Substitutions in a nanobody designed against an antibiotic biosynthesis monooxygenase

The target is an antibiotic biosynthesis monooxygenase from Gammaproteobacteria, or possibly one domain of it.

Target sequence: MIKVLIERQIAEGLAHYYDCTIRRVIHSVNEAPGCLGGESLKETGNSHRRIILSKWDRLVDWQAWYASDERRRVLTEIGPLLESSERITILEAMH

Starting nanobody: QVQLVESGGGPVEAGGSLRLSCAASGRTFRRLNVAWFRQAPGKEREFLSVLSSDGIIVSIADSVKGRFTMSRDPAKITVYLQMNGLKPEDTAVYYCAAFSWRDDDSTQTNIISKDWGQGTQVTVSS

Computed backbone of the complex, before any changes:
Amino acid sequence: MIKVLIERQIAEGLAHYYDCTIRRVIHSVNEAPGCLGGESLKETGNSHRRIILSKWDRLVDWQAWYASDERRRVLTEIGPLLESSERITILEAMH
Amino acid sequence: QVQLVESGGGPVEAGGSLRLSCAASGRTFRRLNVAWFRQAPGKEREFLSVLSSDGIIVSIADSVKGRFTMSRDPAKITVYLQMNGLKPEDTAVYYCAAFSWRDDDSTQTNIISKDWGQGTQVTVSS
Repeated sequence: MIKVLIERQIAEGLAHYYDCTIRRVIHSVNEAPGCLGGESLKETGNSHRRIILSKWDRLVDWQAWYASDERRRVLTEIGPLLESSERITILEAMH
Repeated sequence: QVQLVESGGGPVEAGGSLRLSCAASGRTFRRLNVAWFRQAPGKEREFLSVLSSDGIIVSIADSVKGRFTMSRDPAKITVYLQMNGLKPEDTAVYYCAAFSWRDDDSTQTNIISKDWGQGTQVTVSS
């Protein structure tokens, strides 16, 4: 089991459109093979920063999602709304 | 880096139409997704629409749905925003942005390359 941390900074004035888009597409990610669930979080004190923490059965399941056309379509919708590139960190439990 | 030029703005009466253009200097938009935004004085920037590199309108804001649409010429060197049924609240500076997701050998890298135009003023009189 692995966890994937995604950090995004939304451009000024566009947080509403980002949140609406994520709400619509999150079902596709949750149905991806090997996805065990996730949550979308906002940073306290930073209204335009979003954190996604997801769980995956295996690293190869995340890699398949990362390379998928479905993910590419999602990023085309949200890309205009981001201030900068997202940061992705792949994590595993210590035990 | 892509240099973007918006054009086609100007004064128009309520109910009228305008077509805005977004052109890249020296290169085509062939591999780029293009988005339109607007910003009125004293207001936050508003997202309007995204056209994918394949010519599909991926997203359009509810505030302009049914009135605004995007298209791309066959040579993919110009992207248009067609605006119909214009209202005074559509008065703003309109911006285009071209962007792509860079797909490199690293599966953990995801880079947005985004270039902005200078803007074109649209003024809708009542």

Numbering is sequential along each chain. The starting site centers on a helical stretch of the target that includes Leu75, Thr76, Gly79 and Pro80, covered by the nanobody's CDR loops and framework. All structures and binding changes here are computed, not measured. Each mutant is made from, and compared with, the best design so far, called the reference.

Mutant 1. Per the model, p.Gln108Asn moves binding upward. In CDR3, Gln108 only grazes target Tyr66, Ile88 and Ile90, whereas Asn108 forms a backbone-to-backbone hydrogen bond with Ile88. Binder Asn110 pairs likewise with target Glu86 and binder Thr109 meets Arg87, although binder Asp103 loses its salt bridge to Arg72. The shorter side chain may let CDR3 lie along the target's strand. This mutant becomes the reference.

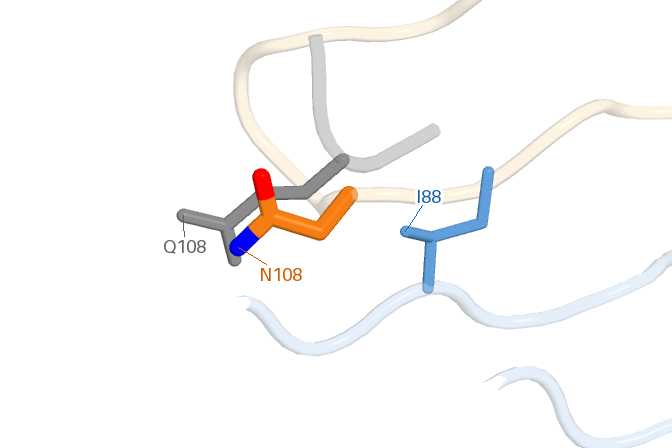
Close-up of p.Gln108Asn near target Ile88, with the old binder laid onto the new pose (old side chain gray, new one orange, target residues blue). In every panel, a dashed line is a polar contact in that particular model; the text counts only contacts that most of the models share.

Mutant 2. Swap in p.Asn110Asp and the nanobody is predicted to bind much like the reference. CDR3 Asn110 bonds to the backbone of target Glu86, while Asp110 merely brushes Ser85, and binder Thr109 leaves Arg87. These losses carry no evident cost, which the contacts do not explain. The reference stays.

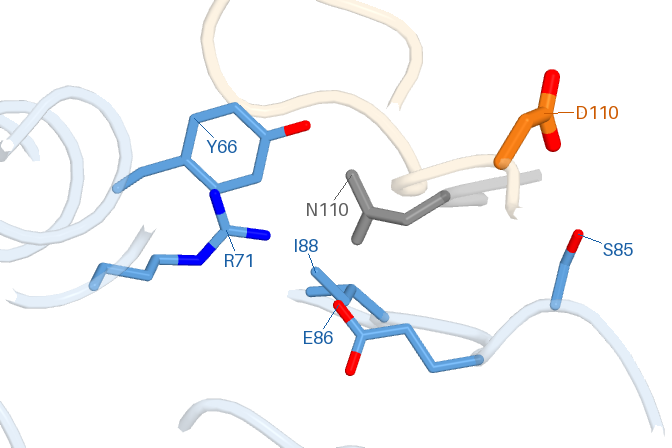
Close-up of p.Asn110Asp with target Ser85, Glu86 and Ile88.

Mutant 3. In predicted binding, the p.Val50Ile and p.Lys114Arg mutant is severely impaired. In CDR2, Ile50 extends valine's contact with target Pro80 to Thr76 and Glu77. In CDR3, Arg114 keeps lysine's hydrogen bonds to the Pro80 and Leu82 backbone and adds a salt bridge to Glu83. The added contacts do not account for the decline, and neither substitution is isolated. Both are dropped.

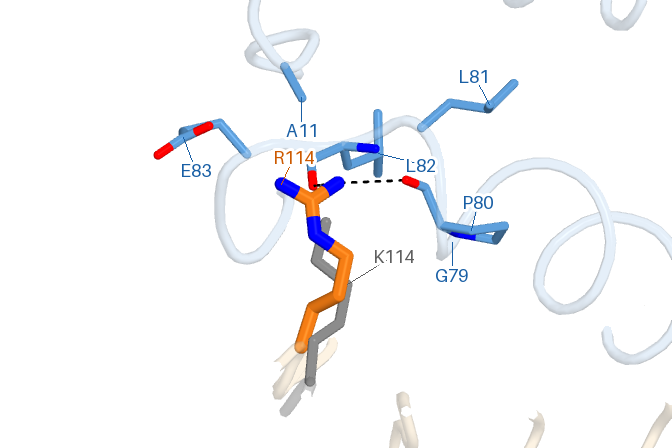
Close-up of p.Lys114Arg with target Pro80, Leu82 and Glu83.

Mutant 4. The modelled interface after p.Asn108Gln and p.Asn110Leu is plausibly less stable. Both CDR3 positions give up their backbone pairing with target Ile88 and Glu86. Gln108 turns to Ala67, Arg71 and Arg72, while Leu110 contacts Leu75 and bonds to Ser85. The decline is consistent with mutant 1, which this partly reverses, though leucine may contribute. Neither is kept.

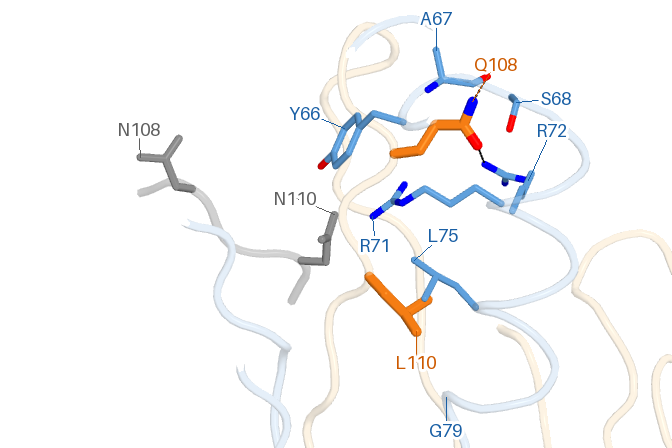
Close-up of p.Asn108Gln and p.Asn110Leu with target Ala67, Arg71, Arg72 and Leu75.

Mutant 5. With p.Ile56Thr and p.Val58Ala, computed binding rises. CDR2 position 56 has no persistent target contact before or after. Val58 rests against target Thr76 and Glu77, which Ala58 hardly reaches, and binder Thr109 loses contact with Arg87. Less bulk may help CDR2 settle beside the helix, but the contacts offer no clear explanation. Both substitutions enter the reference.

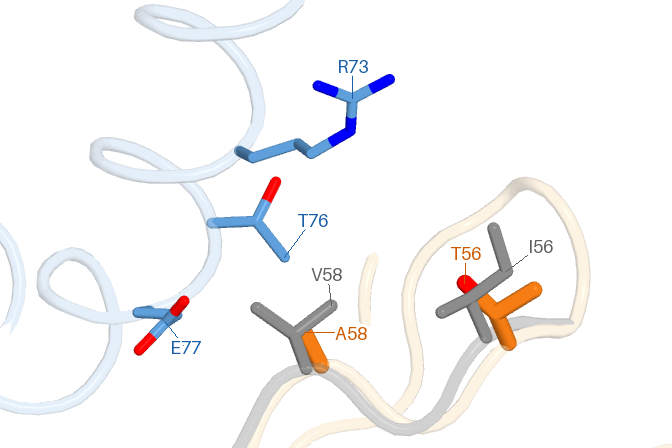
Close-up of p.Ile56Thr and p.Val58Ala with target Arg73, Thr76 and Glu77.

Mutant 6. Introduce p.Ser52Asp and p.Lys114Ser and the nanobody ends up a far weaker predicted binder. In the reference, CDR2 Ser52 lies at the edge of target Thr76, and Lys114 bonds to the Pro80 and Leu82 backbone. The mutant cannot be placed reliably, so its contacts are unknown and either change could be responsible. Both are dropped.

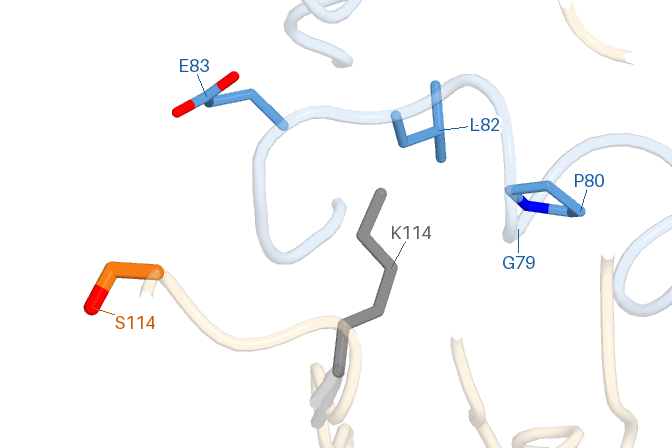
Close-up of p.Lys114Ser, laid onto the earlier design's pose, with target Pro80 and Leu82.

Mutant 7. The p.Ser52Thr mutant is greatly impaired in modelled binding. Ser52 makes only a glancing contact with target Thr76, yet with threonine no dependable pose emerges. Threonine keeps the hydroxyl and adds a methyl group, which suggests tight space or a CDR2 conformation sensitive to branching. Serine stays.

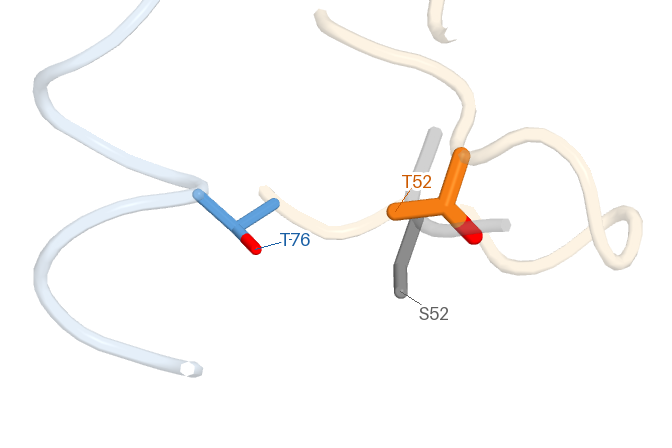
Close-up of p.Ser52Thr with target Thr76.

Mutant 8. After p.Asn33Ile and p.Lys114Glu, the predicted interface is plausibly much less stable. CDR1 Asn33 originally lies against target Thr76, and Lys114 donates hydrogen bonds to the Pro80 and Leu82 backbone. Glutamate cannot donate these and brings negative charge near Glu83, but the pose is uncertain and Ile33 may matter as much. Neither is retained.

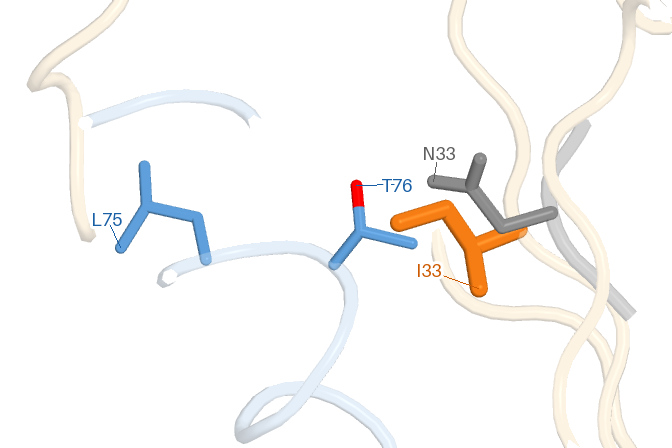
Close-up of p.Asn33Ile, laid onto the earlier design's pose, with target Leu75 and Thr76.

Mutant 9. Per the model, p.Ala35Val with p.Asn110Ser moves binding sharply downward. CDR1 Val35 touches target Pro80 as alanine does, but binder Asn33, Phe47 and Phe99 lose contacts with Thr76, Pro80 and Gly79, respectively. Ser110 gives up asparagine's bonds to Glu86 and only skims Ser85. Since mutant 2 tolerates a similar loss, crowding by valine is a reasonable but unproven cause. The reference stays.

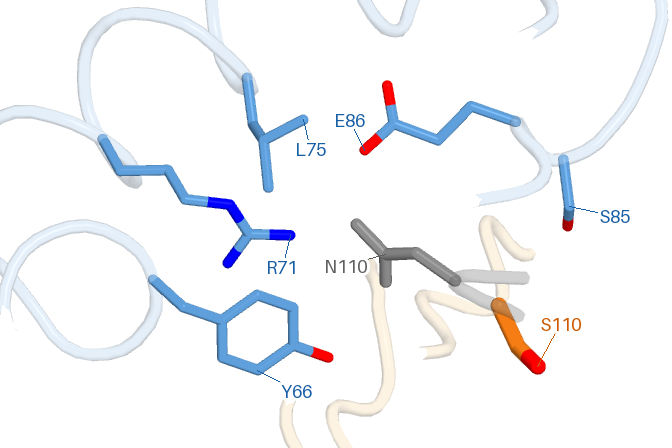
Close-up of p.Asn110Ser with target Ser85 and Glu86.

Mutant 10. Swap in p.Ser52Leu and the nanobody is expected to bind far more weakly. The slight contact of serine with target Thr76 gives way to a complex with no reliable arrangement. Together with threonine, this suggests that position 52 needs a small side chain. Leucine is dropped.

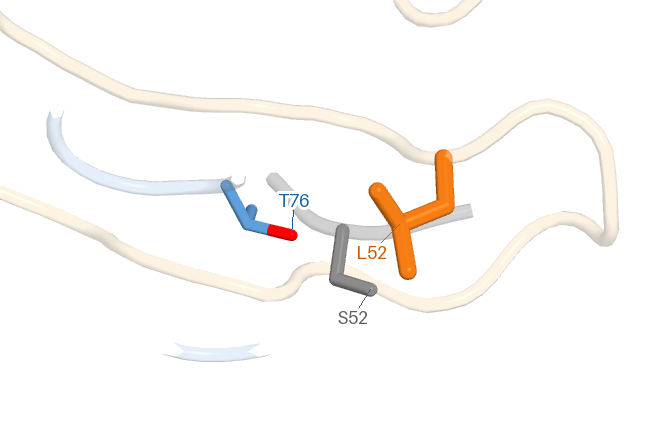
Close-up of p.Ser52Leu with target Thr76.

Mutant 11. Binding-wise, the p.Arg31Lys and p.Ile112Leu mutant is predicted to be improved. Neither residue at CDR1 position 31 contacts the target consistently. In CDR3, Ile112 touches target Gly79 and Ser84, whereas Leu112 sits against Leu82 and Ser84 and bonds through its backbone to Ser85. Binder Asp54 gains a salt bridge to Arg72 and binder Ile57 meets Arg72 and Arg73, while Asn33 leaves Thr76. Leucine may fit this target loop better, though its effect is not isolated. Both are carried forward.

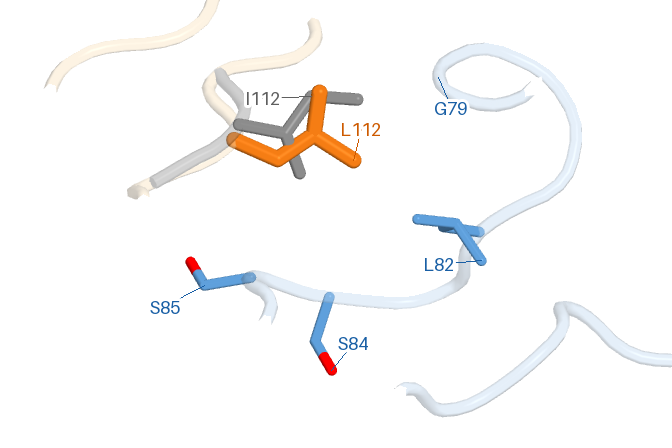
Close-up of p.Ile112Leu with target Leu82, Ser84 and Ser85.

Mutant 12. The computed interface after p.Ser52Leu and p.Phe99Arg is plausibly far less stable. In the reference, Ser52 skirts target Arg72 and Thr76, and CDR3 Phe99 covers Thr76, Gly79 and Pro80. The mutant has no trustworthy pose. Arginine seems ill suited to that uncharged patch, but Leu52 alone has a similar effect in mutant 10, so arginine's share is unknown. Both are dropped.

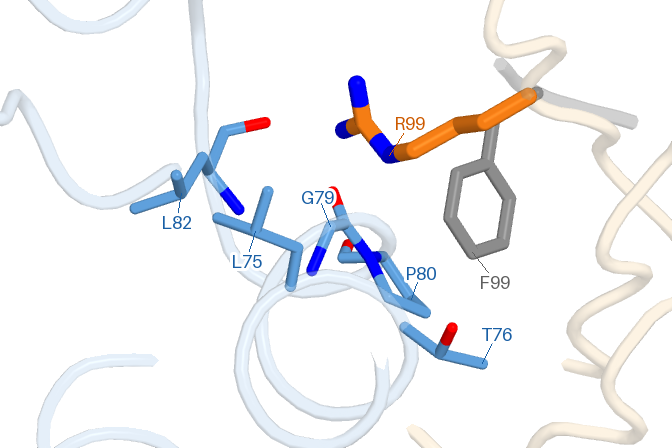
Close-up of p.Phe99Arg, laid onto the earlier design's pose, with target Thr76, Gly79 and Pro80.

Mutant 13. With p.Leu112Thr, modelled binding falls steeply. Thr112 keeps none of leucine's contacts with target Leu82, Ser84 and Ser85. Binder Trp101 also loses its bond to the Leu75 backbone and its contacts with Gly79 and Leu82. New hydrogen bonds from binder Asn108 and Thr109 evidently do not compensate. A larger hydrophobic residue probably braces this part of CDR3, and leucine stays.

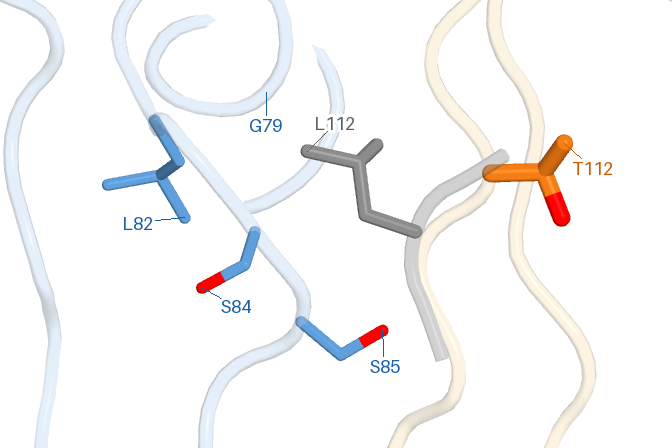
Close-up of p.Leu112Thr with target Leu82, Ser84 and Ser85.

Mutant 14. Introduce p.Thr109Trp and p.Asn110Glu and the nanobody becomes a much weaker predicted binder. Thr109 lightly touches the target from Ser85 to Arg87, whereas Trp109 presses against Leu75 and Ser85. Glu110 loses asparagine's bonds to Glu86, and binder Trp101 loses the same contacts as in mutant 13. The new tryptophan may compete with Trp101, or glutamate may be repelled by Glu86. Neither is kept.

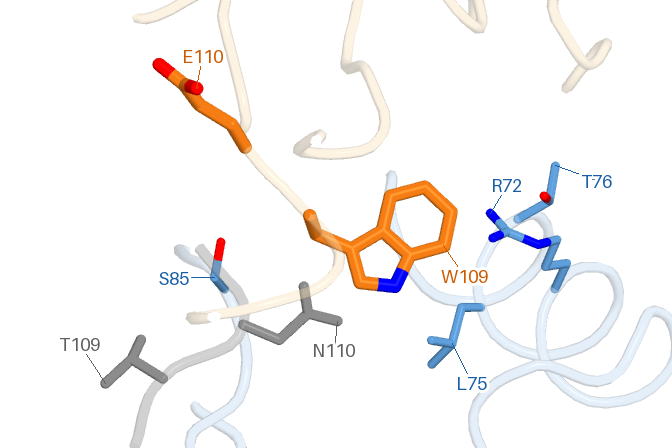
Close-up of p.Thr109Trp and p.Asn110Glu, with the old binder laid onto the new pose, near target Leu75 and Ser85.

Mutant 15. In computed binding, the p.Leu112Ala mutant is severely impaired. Alanine loses leucine's hold on target Leu82, Ser84 and Ser85. Binder Phe99 leaves Thr76, Trp101 leaves Glu86 and Asn108 unpairs from Ile88, although Asp103 gains a salt bridge to Arg71. As with threonine, too little hydrophobic bulk appears to unsettle CDR3. The reference stays.

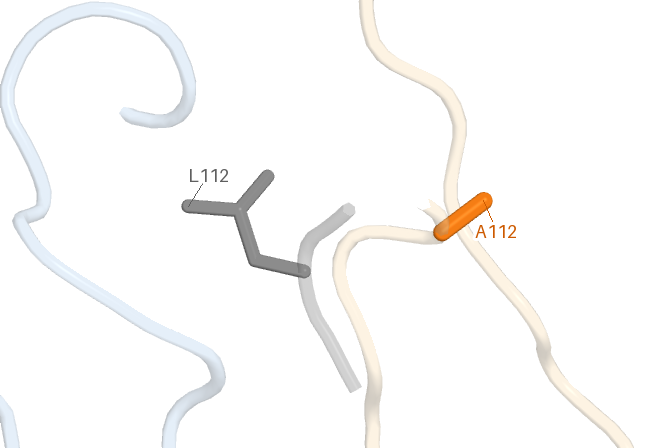
Close-up of p.Leu112Ala, with the old binder laid onto the new pose and no target residue near enough to draw.

Mutant 16. The predicted interface after p.Thr109Arg and p.Lys114Trp is plausibly less stable. Arg109 turns threonine's light contact into a hydrogen bond with target Ser85, but places positive charge near Arg87. Trp114 lies against Gly79 and Pro80 without lysine's hydrogen bonds, and binder Phe37 leaves Leu14. Charge repulsion or tryptophan's bulk could be responsible. Both are dropped.

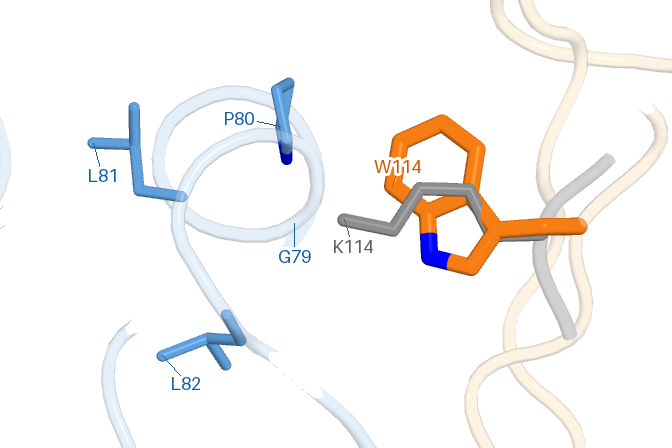
Close-up of p.Lys114Trp with target Gly79, Pro80 and Leu82.

Mutant 17. Per the model, p.Ala35Trp with p.Trp101Met moves binding far downward, and the pose becomes unreliable. In the reference, Ala35 meets target Pro80, while Trp101 bonds to the Leu75 backbone and spans Leu75, Gly79, Leu82 and Glu86. Methionine lacks the broad ring and its hydrogen-bond donor, and Trp35 may crowd Pro80. These effects cannot be separated, and neither substitution is kept.

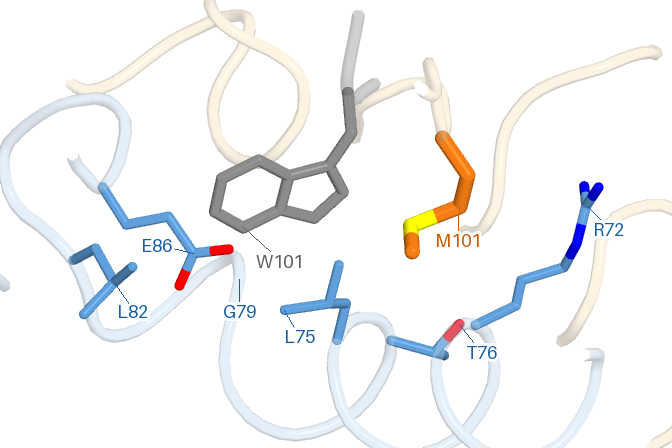
Close-up of p.Trp101Met with target Leu75, Gly79, Leu82 and Glu86.

Mutant 18. Swap in p.Lys114Ile and predicted binding is about that of the reference. Lysine's hydrogen bonds to the backbone of target Gly79, Pro80 and Leu82 give way to a faint contact with Pro80, and binder Phe47 also leaves Pro80. Those bonds therefore seem dispensable here, and their loss alone probably does not explain mutants 6, 8 and 16. The reference stays.

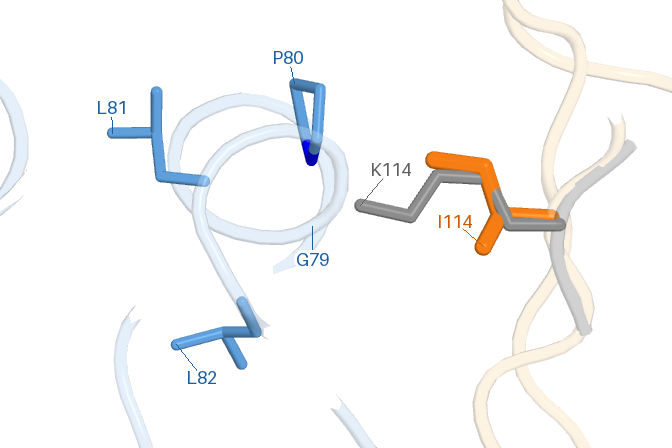
Close-up of p.Lys114Ile with target Gly79, Pro80 and Leu82.

The best design is mutant 11, carrying p.Arg31Lys, p.Ile56Thr, p.Val58Ala, p.Gln108Asn and p.Ile112Leu. It is predicted to bind far better than the starting nanobody, and its interface is modelled with confidence.

Final nanobody: QVQLVESGGGPVEAGGSLRLSCAASGRTFRKLNVAWFRQAPGKEREFLSVLSSDGTIASIADSVKGRFTMSRDPAKITVYLQMNGLKPEDTAVYYCAAFSWRDDDSTNTNILSKDWGQGTQVTVSS

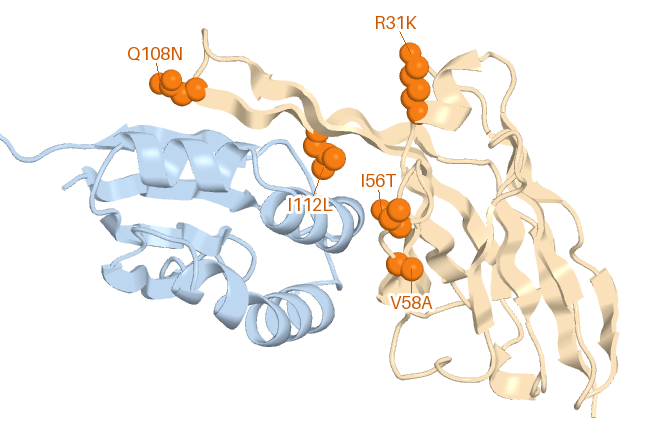
The whole final complex, with the target pale blue, the binder pale orange and side chains that differ from the start as orange spheres.

Against this target, the predictions favor a largely nonpolar surface around its Pro80, supplied by binder Ala35, Phe37, Phe47, Val50 and Phe99, with Trp101 reaching Leu75 and Gly79. These roles rest mainly on contacts, since none is tested singly. Single substitutions give firmer support to small serine at 52, a leucine-sized hydrophobic residue at 112 against target Leu82 and Ser84, and asparagine over glutamine at 108 for pairing with Ile88. At the margin, binder Asp54 complements target Arg72. Position 110 tolerates aspartate, and 114 tolerates isoleucine.

The predictions disfavor enlarging position 52 and shrinking 112. Paired substitutions also suggest caution with added bulk at 35, 50 and 109, and with replacing Trp101. Extra contacts alone, even a salt bridge, do not ensure better predicted binding.